# Nanobody variants against Blochmannia ribonuclease P protein

The target was the protein component of Blochmannia ribonuclease P, the enzyme that trims the 5′ leader from precursor tRNA.

Target sequence: MNRKFLPKRARLLNLNEFIFVFQKPERVKTTGITLFSRSNRLGYPRIGLAISKKYVKYAHERNRIKRHIRETFRTCQHNLLAKDFVLTIRSKEIIYYKNKTLIQELEKLWYHHLC

Starting nanobody sequence: EVQLVESGGGLVQPGGSLRLSCAASGFTISSYLMSWVRQAPGKGLEWIGRISSSGGTDYNPSLESLVTISRDNSKNTLYLQMNSLRAEDTATYYCARVVASPDYGIVTIDVYWGQGTTVTVSS

Co-folded model of the target and the binder:
Amino acid sequence: MNRKFLPKRARLLNLNEFIFVFQKPERVKTTGITLFSRSNRLGYPRIGLAISKKYVKYAHERNRIKRHIRETFRTCQHNLLAKDFVLTIRSKEIIYYKNKTLIQELEKLWYHHLC
Amino acid sequence: EVQLVESGGGLVQPGGSLRLSCAASGFTISSYLMSWVRQAPGKGLEWIGRISSSGGTDYNPSLESLVTISRDNSKNTLYLQMNSLRAEDTATYYCARVVASPDYGIVTIDVYWGQGTTVTVSS
Repeated sequence: MNRKFLPKRARLLNLNEFIFVFQKPERVKTTGITLFSRSNRLGYPRIGLAISKKYVKYAHERNRIKRHIRETFRTCQHNLLAKDFVLTIRSKEIIYYKNKTLIQELEKLWYHHLC
Repeated sequence: EVQLVESGGGLVQPGGSLRLSCAASGFTISSYLMSWVRQAPGKGLEWIGRISSSGGTDYNPSLESLVTISRDNSKNTLYLQMNSLRAEDTATYYCARVVASPDYGIVTIDVYWGQGTTVTVSS
């Protein structure tokens, strides 16, 4: 099995799960990315992405961003606090990051939430 | 392009009822999952419920006895019926179109919001 696989249980699926986080979020920012989080009662972290086509118009840009989010989250998920995470992008700046820079910024966000 | 315009808010007495409308343009409302969300002053967002493209509804359990979501496809309009209103129901009410994309094992949610309509419940 591909070691990069993110299990289905670790995904936020619908608006009400995203709203749960936004109701009482903790927030950590880097340039262009805000990570919202809220403790859950599941014993494991979950991840969702809130992005508008207004900010990241093209599918290949969204897929590049998703790929790096998935990989960085998957590699540290067993060390993360049991929180629901929503990563938001409200700026076009992120599309100009080279892959190395994007990975570094994502890792800073995750390392803030290690247990 | 995509627009959602809520209306029908205003002042209402406790125990009263109110029906909110959300007029949609730039898309066909019956082709999407649509939601109602509210935000009380100084508080976070609270999900009220949703209606799927097939017409099935699902509600926040804490509100489900008080609210009903419906739509009129011929008018491209979403509705929220609220009954037995209380002071804690004072909020700005938003309708939202929800698109979810599960590519690469992460669900991306793209939400198109209306501007909101304000409901004030006071004696």

Residues are numbered sequentially along each chain, without an antibody numbering scheme. The target site centred on a strand running from I47 to A50. It was flanked by a helix bearing hydrophobic L15, F18, I19 and F22, and by another bearing basic R62, K66, R67 and R70.

In the starting nanobody, framework residues L45 and W47 rested on the hydrophobic helix, while the CDR3 loop paired with the strand and reached the basic helix. Each mutant was made from, and compared with, the baseline, meaning the best design up to that point. All structures and binding effects described here were predicted computationally, not measured.

1. T108N underperformed the starting design in silico. In CDR3, T108 had nestled against target L49, I51 and K66 and hydrogen-bonded to the lysine. Asparagine kept a polar group but gave up threonine's methyl and branched shape. The mutant could not be placed reliably on the target, so its contacts were unknown.

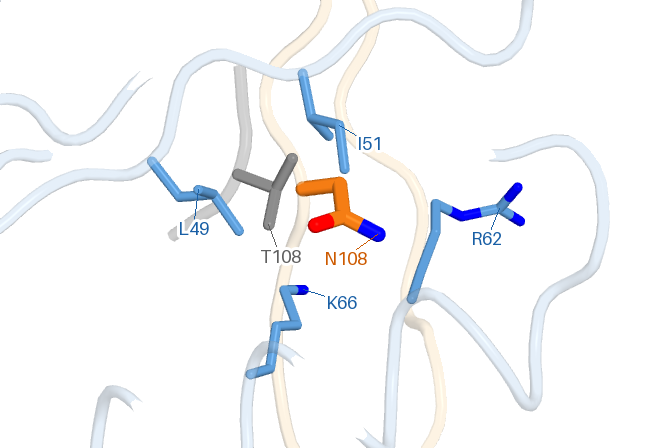
T108N laid onto the baseline pose near target L49, I51, R62 and K66, with the old side chain gray, the new one orange and target residues blue. Dashes in these pictures mark polar contacts in a single prediction; some don't hold up in repeat predictions, and the text doesn't count them.

2. D110F was expected to hurt binding. The binder's D110 had only grazed target loop residues I51, S52 and K53, and no dependable complex emerged with phenylalanine. A small acid may have suited the edge of this basic site better than an aromatic ring.

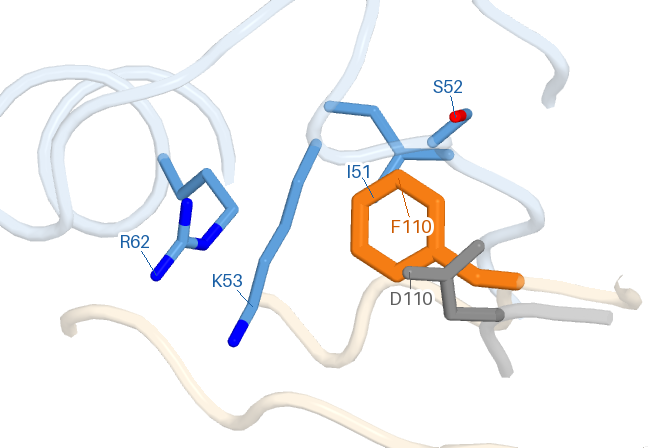
D110F laid onto the baseline pose beside target I51, S52, K53 and R62.

3. V98L/T108N/I109P underperformed in silico and left the binding geometry uncertain. Binder V98 had touched target L15, while I109 had contacted L15, F18 and A50 and formed backbone hydrogen bonds with L49 and I51. Proline lacks an amide hydrogen and could have disrupted that pairing, although T108N had already been unfavorable alone.

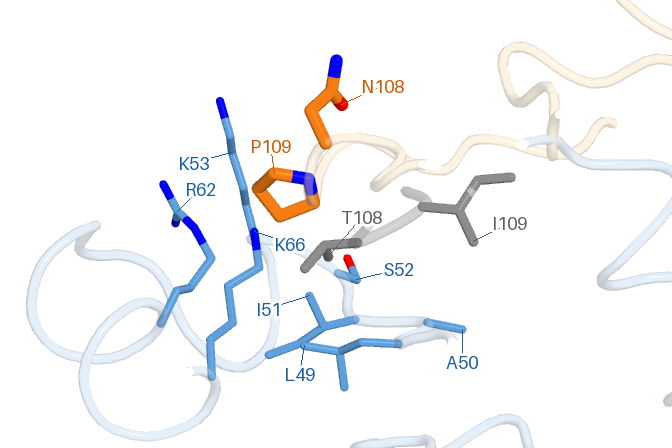
I109P and T108N laid onto the baseline pose near target L49 to K53, R62 and K66.

4. I106L/I109V/Y112T was also expected to hurt. Binder I106 had lain against target I69 and R70, its backbone bonded to K66, whereas Y112 had scarcely reached K53. Reshaping I106 and shortening I109 might have loosened the hydrophobic fit, but there was no trustworthy complex and no way to separate the changes.

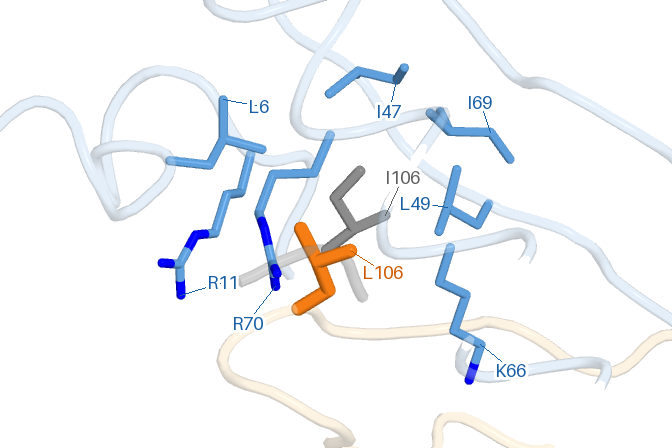
I106L among target L6, R11, I47, L49, K66, I69 and R70.

5. Y104G/T108E/I109V underperformed the baseline in silico. It removed the binder tyrosine that had rested on target N63, put a charge where T108 had met L49 and I51, and shortened I109. Any of these could have contributed, and the new arrangement was unresolved.

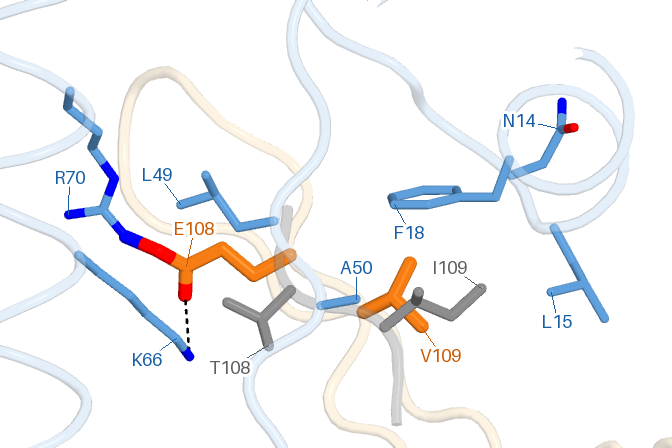
I109V and T108E with target L15, F18, L49, A50, K66 and R70.

6. D103Y was expected to hurt binding, and its placement was unreliable. Binder D103 had hydrogen-bonded to target K66 through its backbone, which tyrosine could in principle also do. That contact did not explain the result.

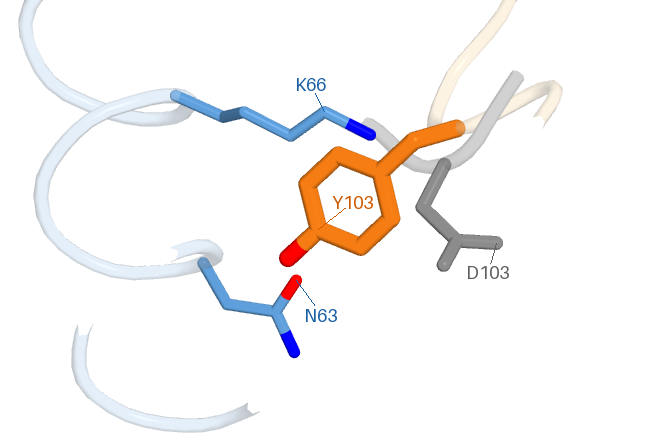
D103Y laid onto the baseline pose beside target N63 and K66.

7. S101E outperformed the starting design in silico and became the baseline. This CDR3 position kept its backbone hydrogen bond to target K66, and glutamate added salt bridges to K53 and R62. The longer, acidic side chain probably gained enough from these charges to outweigh a lost contact between binder V107 and target L12.

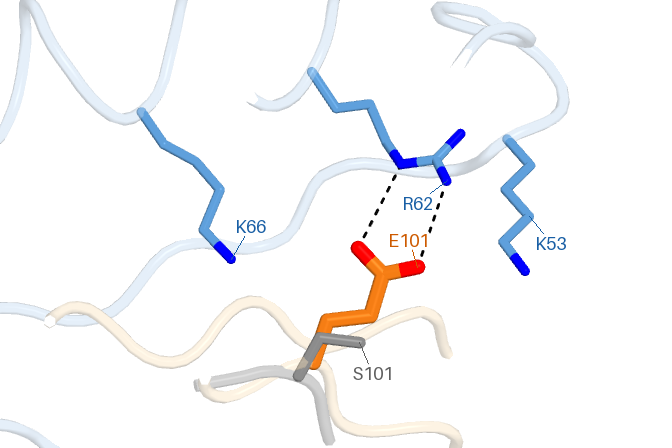
S101E with target K53, R62 and K66.

8. I109L fell far below the new baseline in silico. Binder I109 had fitted against target F18 and A50 while its backbone paired with L49 and I51. Leucine is the same size but branches farther from the backbone, a shape this version of the nanobody apparently accommodated poorly. No reliable complex was obtained.

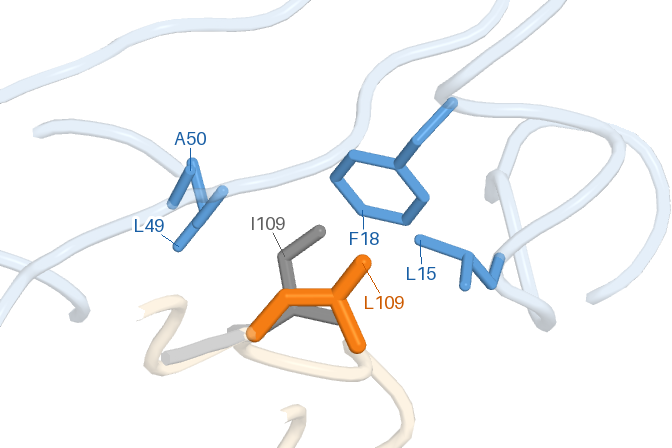
I109L beside target L15, F18, L49 and A50.

9. D110L was expected to hurt greatly. In this baseline, binder D110 leaned on target S52, whereas the leucine mutant had no well-defined position on the target. As with phenylalanine, a hydrophobic group seemed a poor substitute beside this polar residue.

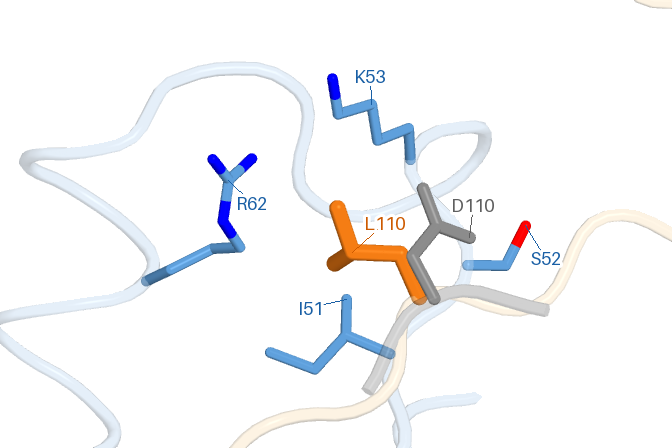
D110L near target I51, S52, K53 and R62.

10. V98S/P102D/I109F underperformed by a wide margin in silico, with no dependable geometry. Binder P102 had only skimmed target K66. Serine may have weakened the hydrophobic contact of V98 with target L15, and phenylalanine may have crowded F18 and A50, but neither change was tested alone.

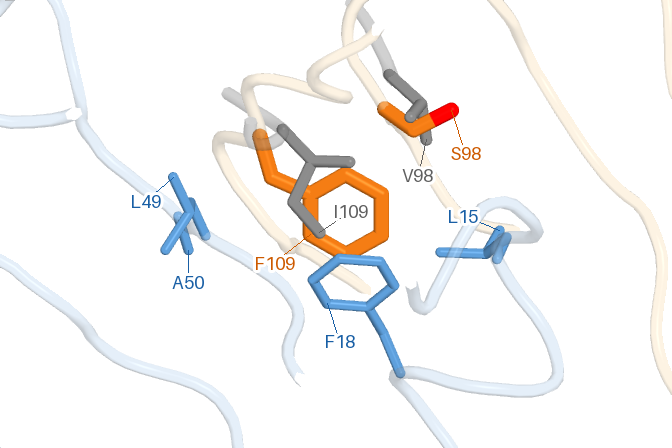
I109F and V98S with target L15, F18, L49 and A50.

11. Y104Q/V107Y/D110E was expected to hurt substantially. Binder Y104 had contacted target N63 and bonded through its backbone to R70, V107 had touched L13 while pairing with L49, and D110 had met S52. A bulky tyrosine in the paired segment was one plausible problem, though the new contacts could not be established.

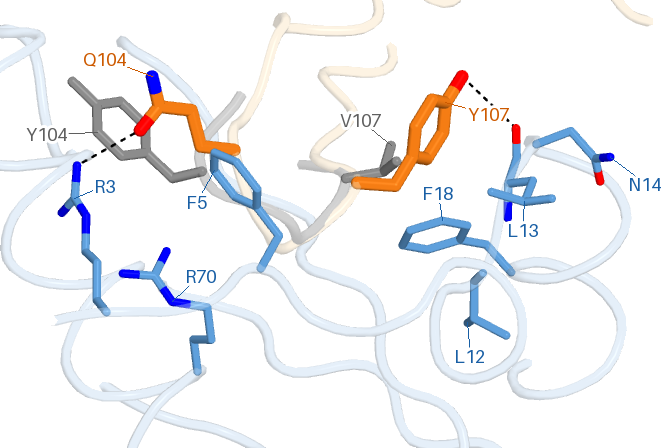
V107Y and Y104Q near target F5, L12, L13, N14, F18 and R70.

12. T108I sharply underperformed in silico and gave no credible complex. Isoleucine retained threonine's branching but added bulk beside target L49 and I51 and removed the hydroxyl that had bonded to K66. The position probably needed a side chain capable of hydrogen bonding.

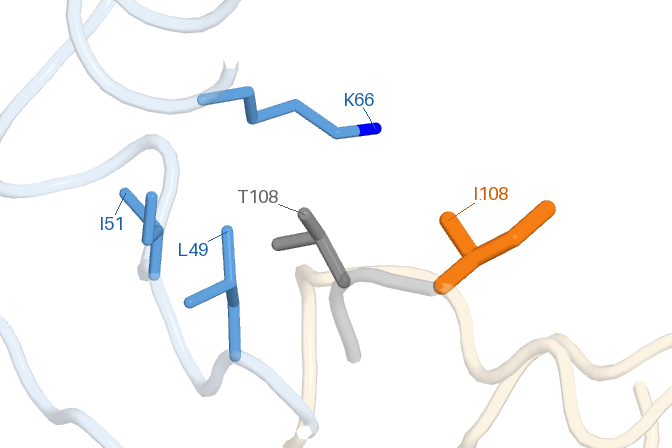
T108I laid onto the baseline pose against target L49, I51 and K66.

13. G105Q was expected to hurt binding. Glycine and glutamine alike made only glancing contact with target L6, R11 and R70. Nearby, binder D103 gained a backbone hydrogen bond to target R11, while Y104 lost its contact with N63. Adding a side chain may have shifted the loop without supplying useful packing.

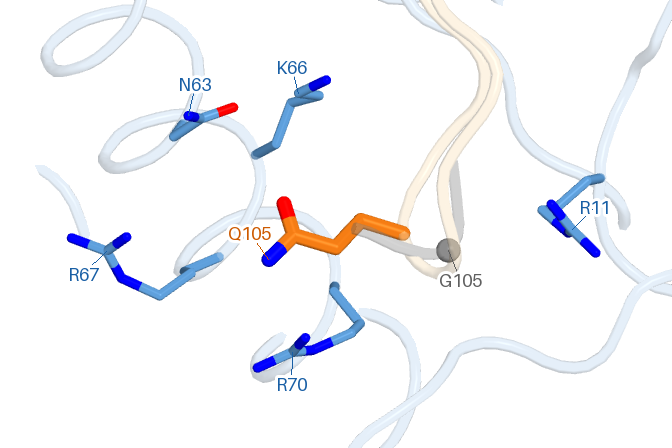
G105Q with target R11, N63, K66, R67 and R70.

14. T108N far outperformed the baseline in silico and was carried forward with S101E. Asparagine still lay against target L49, I51 and K66, but its side chain bonded to the I51 backbone, where threonine's had bonded to K66. Binder I109 lost its own backbone bond to I51, suggesting that asparagine took over that role. The same change had been unfavorable in mutant 1, which lacked only S101E, so its predicted benefit depended on that glutamate.

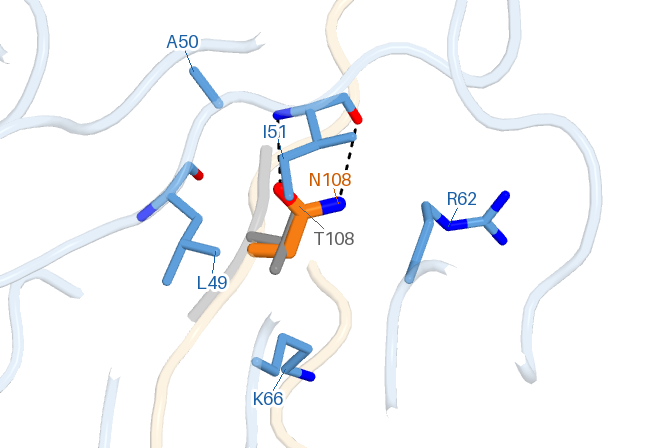
T108N among target L49, A50, I51, R62 and K66.

15. I109L, now alongside E101 and N108, was again expected to hurt greatly. Isoleucine had contacted target L15 and F18 and kept its backbone pairing with L49, while the mutant could not be positioned with confidence. N108 was evidently not enough to make leucine acceptable.

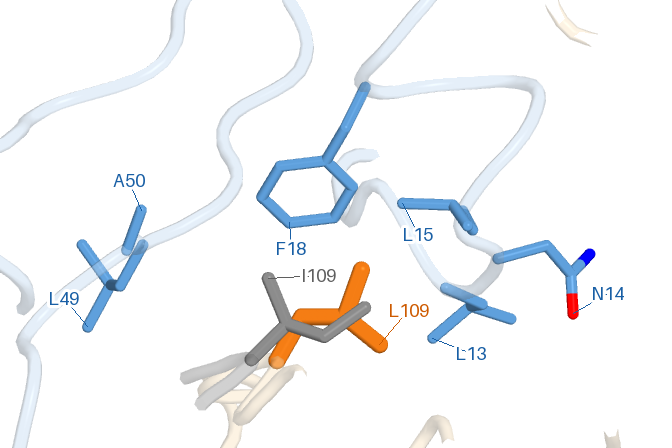
I109L near target L13, N14, L15, F18, L49 and A50.

16. D110F heavily underperformed this baseline in silico, leaving the complex ill-defined. Binder D110 had merely brushed target I51, S52 and K53, so direct contacts did not account for so large a loss. The aspartate may have contributed through charge or loop conformation.

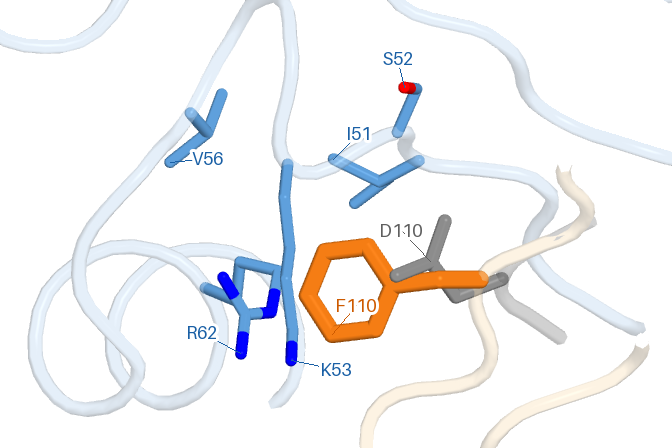
D110F laid onto the baseline pose near target I51, S52, K53, V56 and R62.

17. P102W/G105Q/I109M was expected to hurt severely and yielded no reliable structure of the complex. Binder P102 had lightly touched target K66, the G105 backbone had bonded to R11, and I109 had sat against L15 and F18. Replacing both proline and glycine could have reshaped the loop, although the flexible methionine might also have contributed.

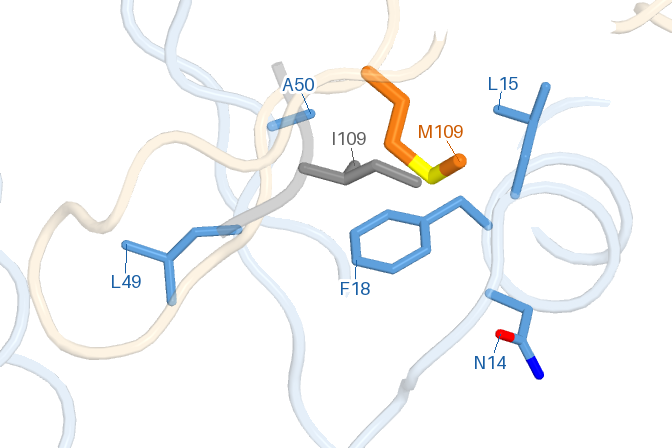
I109M laid onto the baseline pose beside target N14, L15, F18, L49 and A50.

18. L33E/P102D/I109L outperformed the baseline in silico, and all three changes were kept. Binder L109 preserved the contacts with target L15 and F18 and the backbone pairing with L49, and also reached N14. Position 33, in CDR1, made no consistent target contact before or after, and position 102 exchanged a faint contact with K66 for one with R11. Since I109L alone had fared badly in mutant 15, one or both acidic changes made the difference, perhaps by attracting the basic target or adjusting the loop.

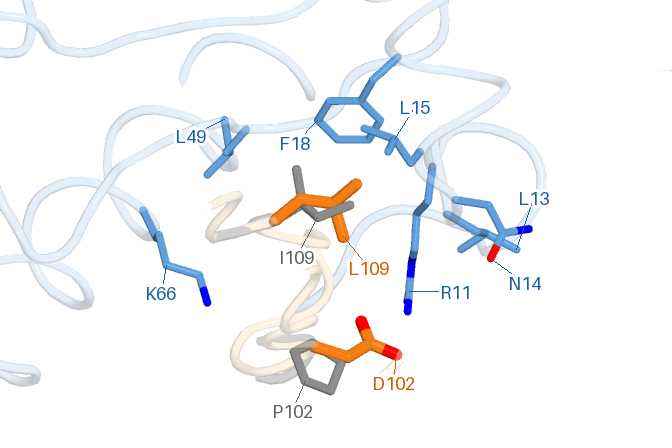
I109L and P102D with target R11, N14, L15, F18, L49 and K66.

19. D103T performed about as well as the baseline in silico and was not adopted. Threonine kept the backbone bond to target K66 and added side-chain hydrogen bonds to N63 and K66. Elsewhere, binder L45 gained a backbone bond to target Q23, and G105 lost its bond to R11. That loss, or the missing negative charge, may have offset the gains.

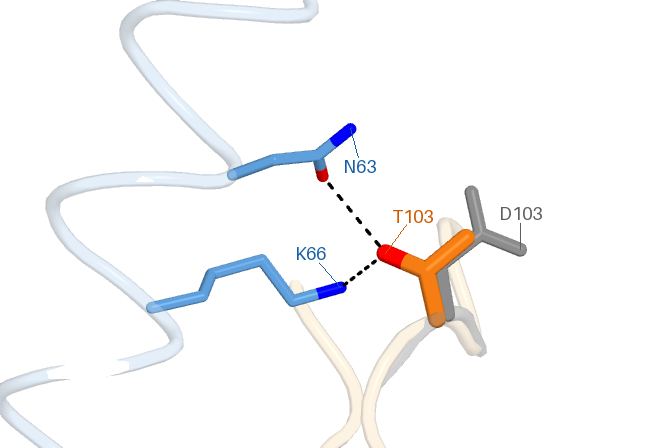
D103T beside target N63 and K66.

The best design overall was mutant 18, which carried L33E/S101E/P102D/T108N/I109L and far outperformed the start in silico, with a confidently predicted interface.

Final nanobody sequence: EVQLVESGGGLVQPGGSLRLSCAASGFTISSYEMSWVRQAPGKGLEWIGRISSSGGTDYNPSLESLVTISRDNSKNTLYLQMNSLRAEDTATYYCARVVAEDDYGIVNLDVYWGQGTTVTVSS

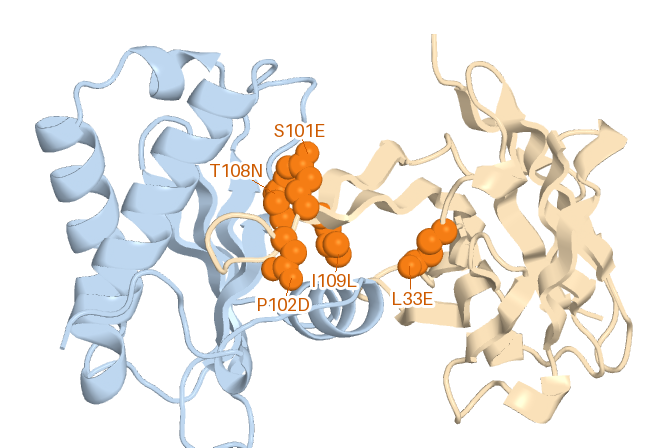
The whole final complex, with the target pale blue, the binder pale orange and side chains that differ from the start as orange spheres.

The predictions favored a binder whose CDR3 paired with the target strand and placed hydrophobic side chains around it. Binder V107 and L109 formed backbone bonds with target L49, while I106 lay among L6, I47, L49, K66 and R70. Binder V37, L45, W47, V98 and L109 together covered target L15, F18, I19 and F22. Support for the framework residues came from modelled contacts only, and V98, Y104, I106 and V107 were never changed singly.

On the polar side, the predictions favored glutamate at binder position 101, which retained its salt bridge to target R62. With that in place, they preferred asparagine at 108, bonded to the target's I51 backbone. Binder Y104 rested on target N63 and R67, glycine suited 105, and either aspartate or threonine served at 103.

The changes to avoid, by these predictions, were hydrophobic replacements for D110, isoleucine at 108, tyrosine at 103 and glutamine at 105. Position 109 called for a branched hydrophobic side chain matched to the rest of the binder: isoleucine served in several backgrounds, whereas leucine was favored only together with L33E/P102D.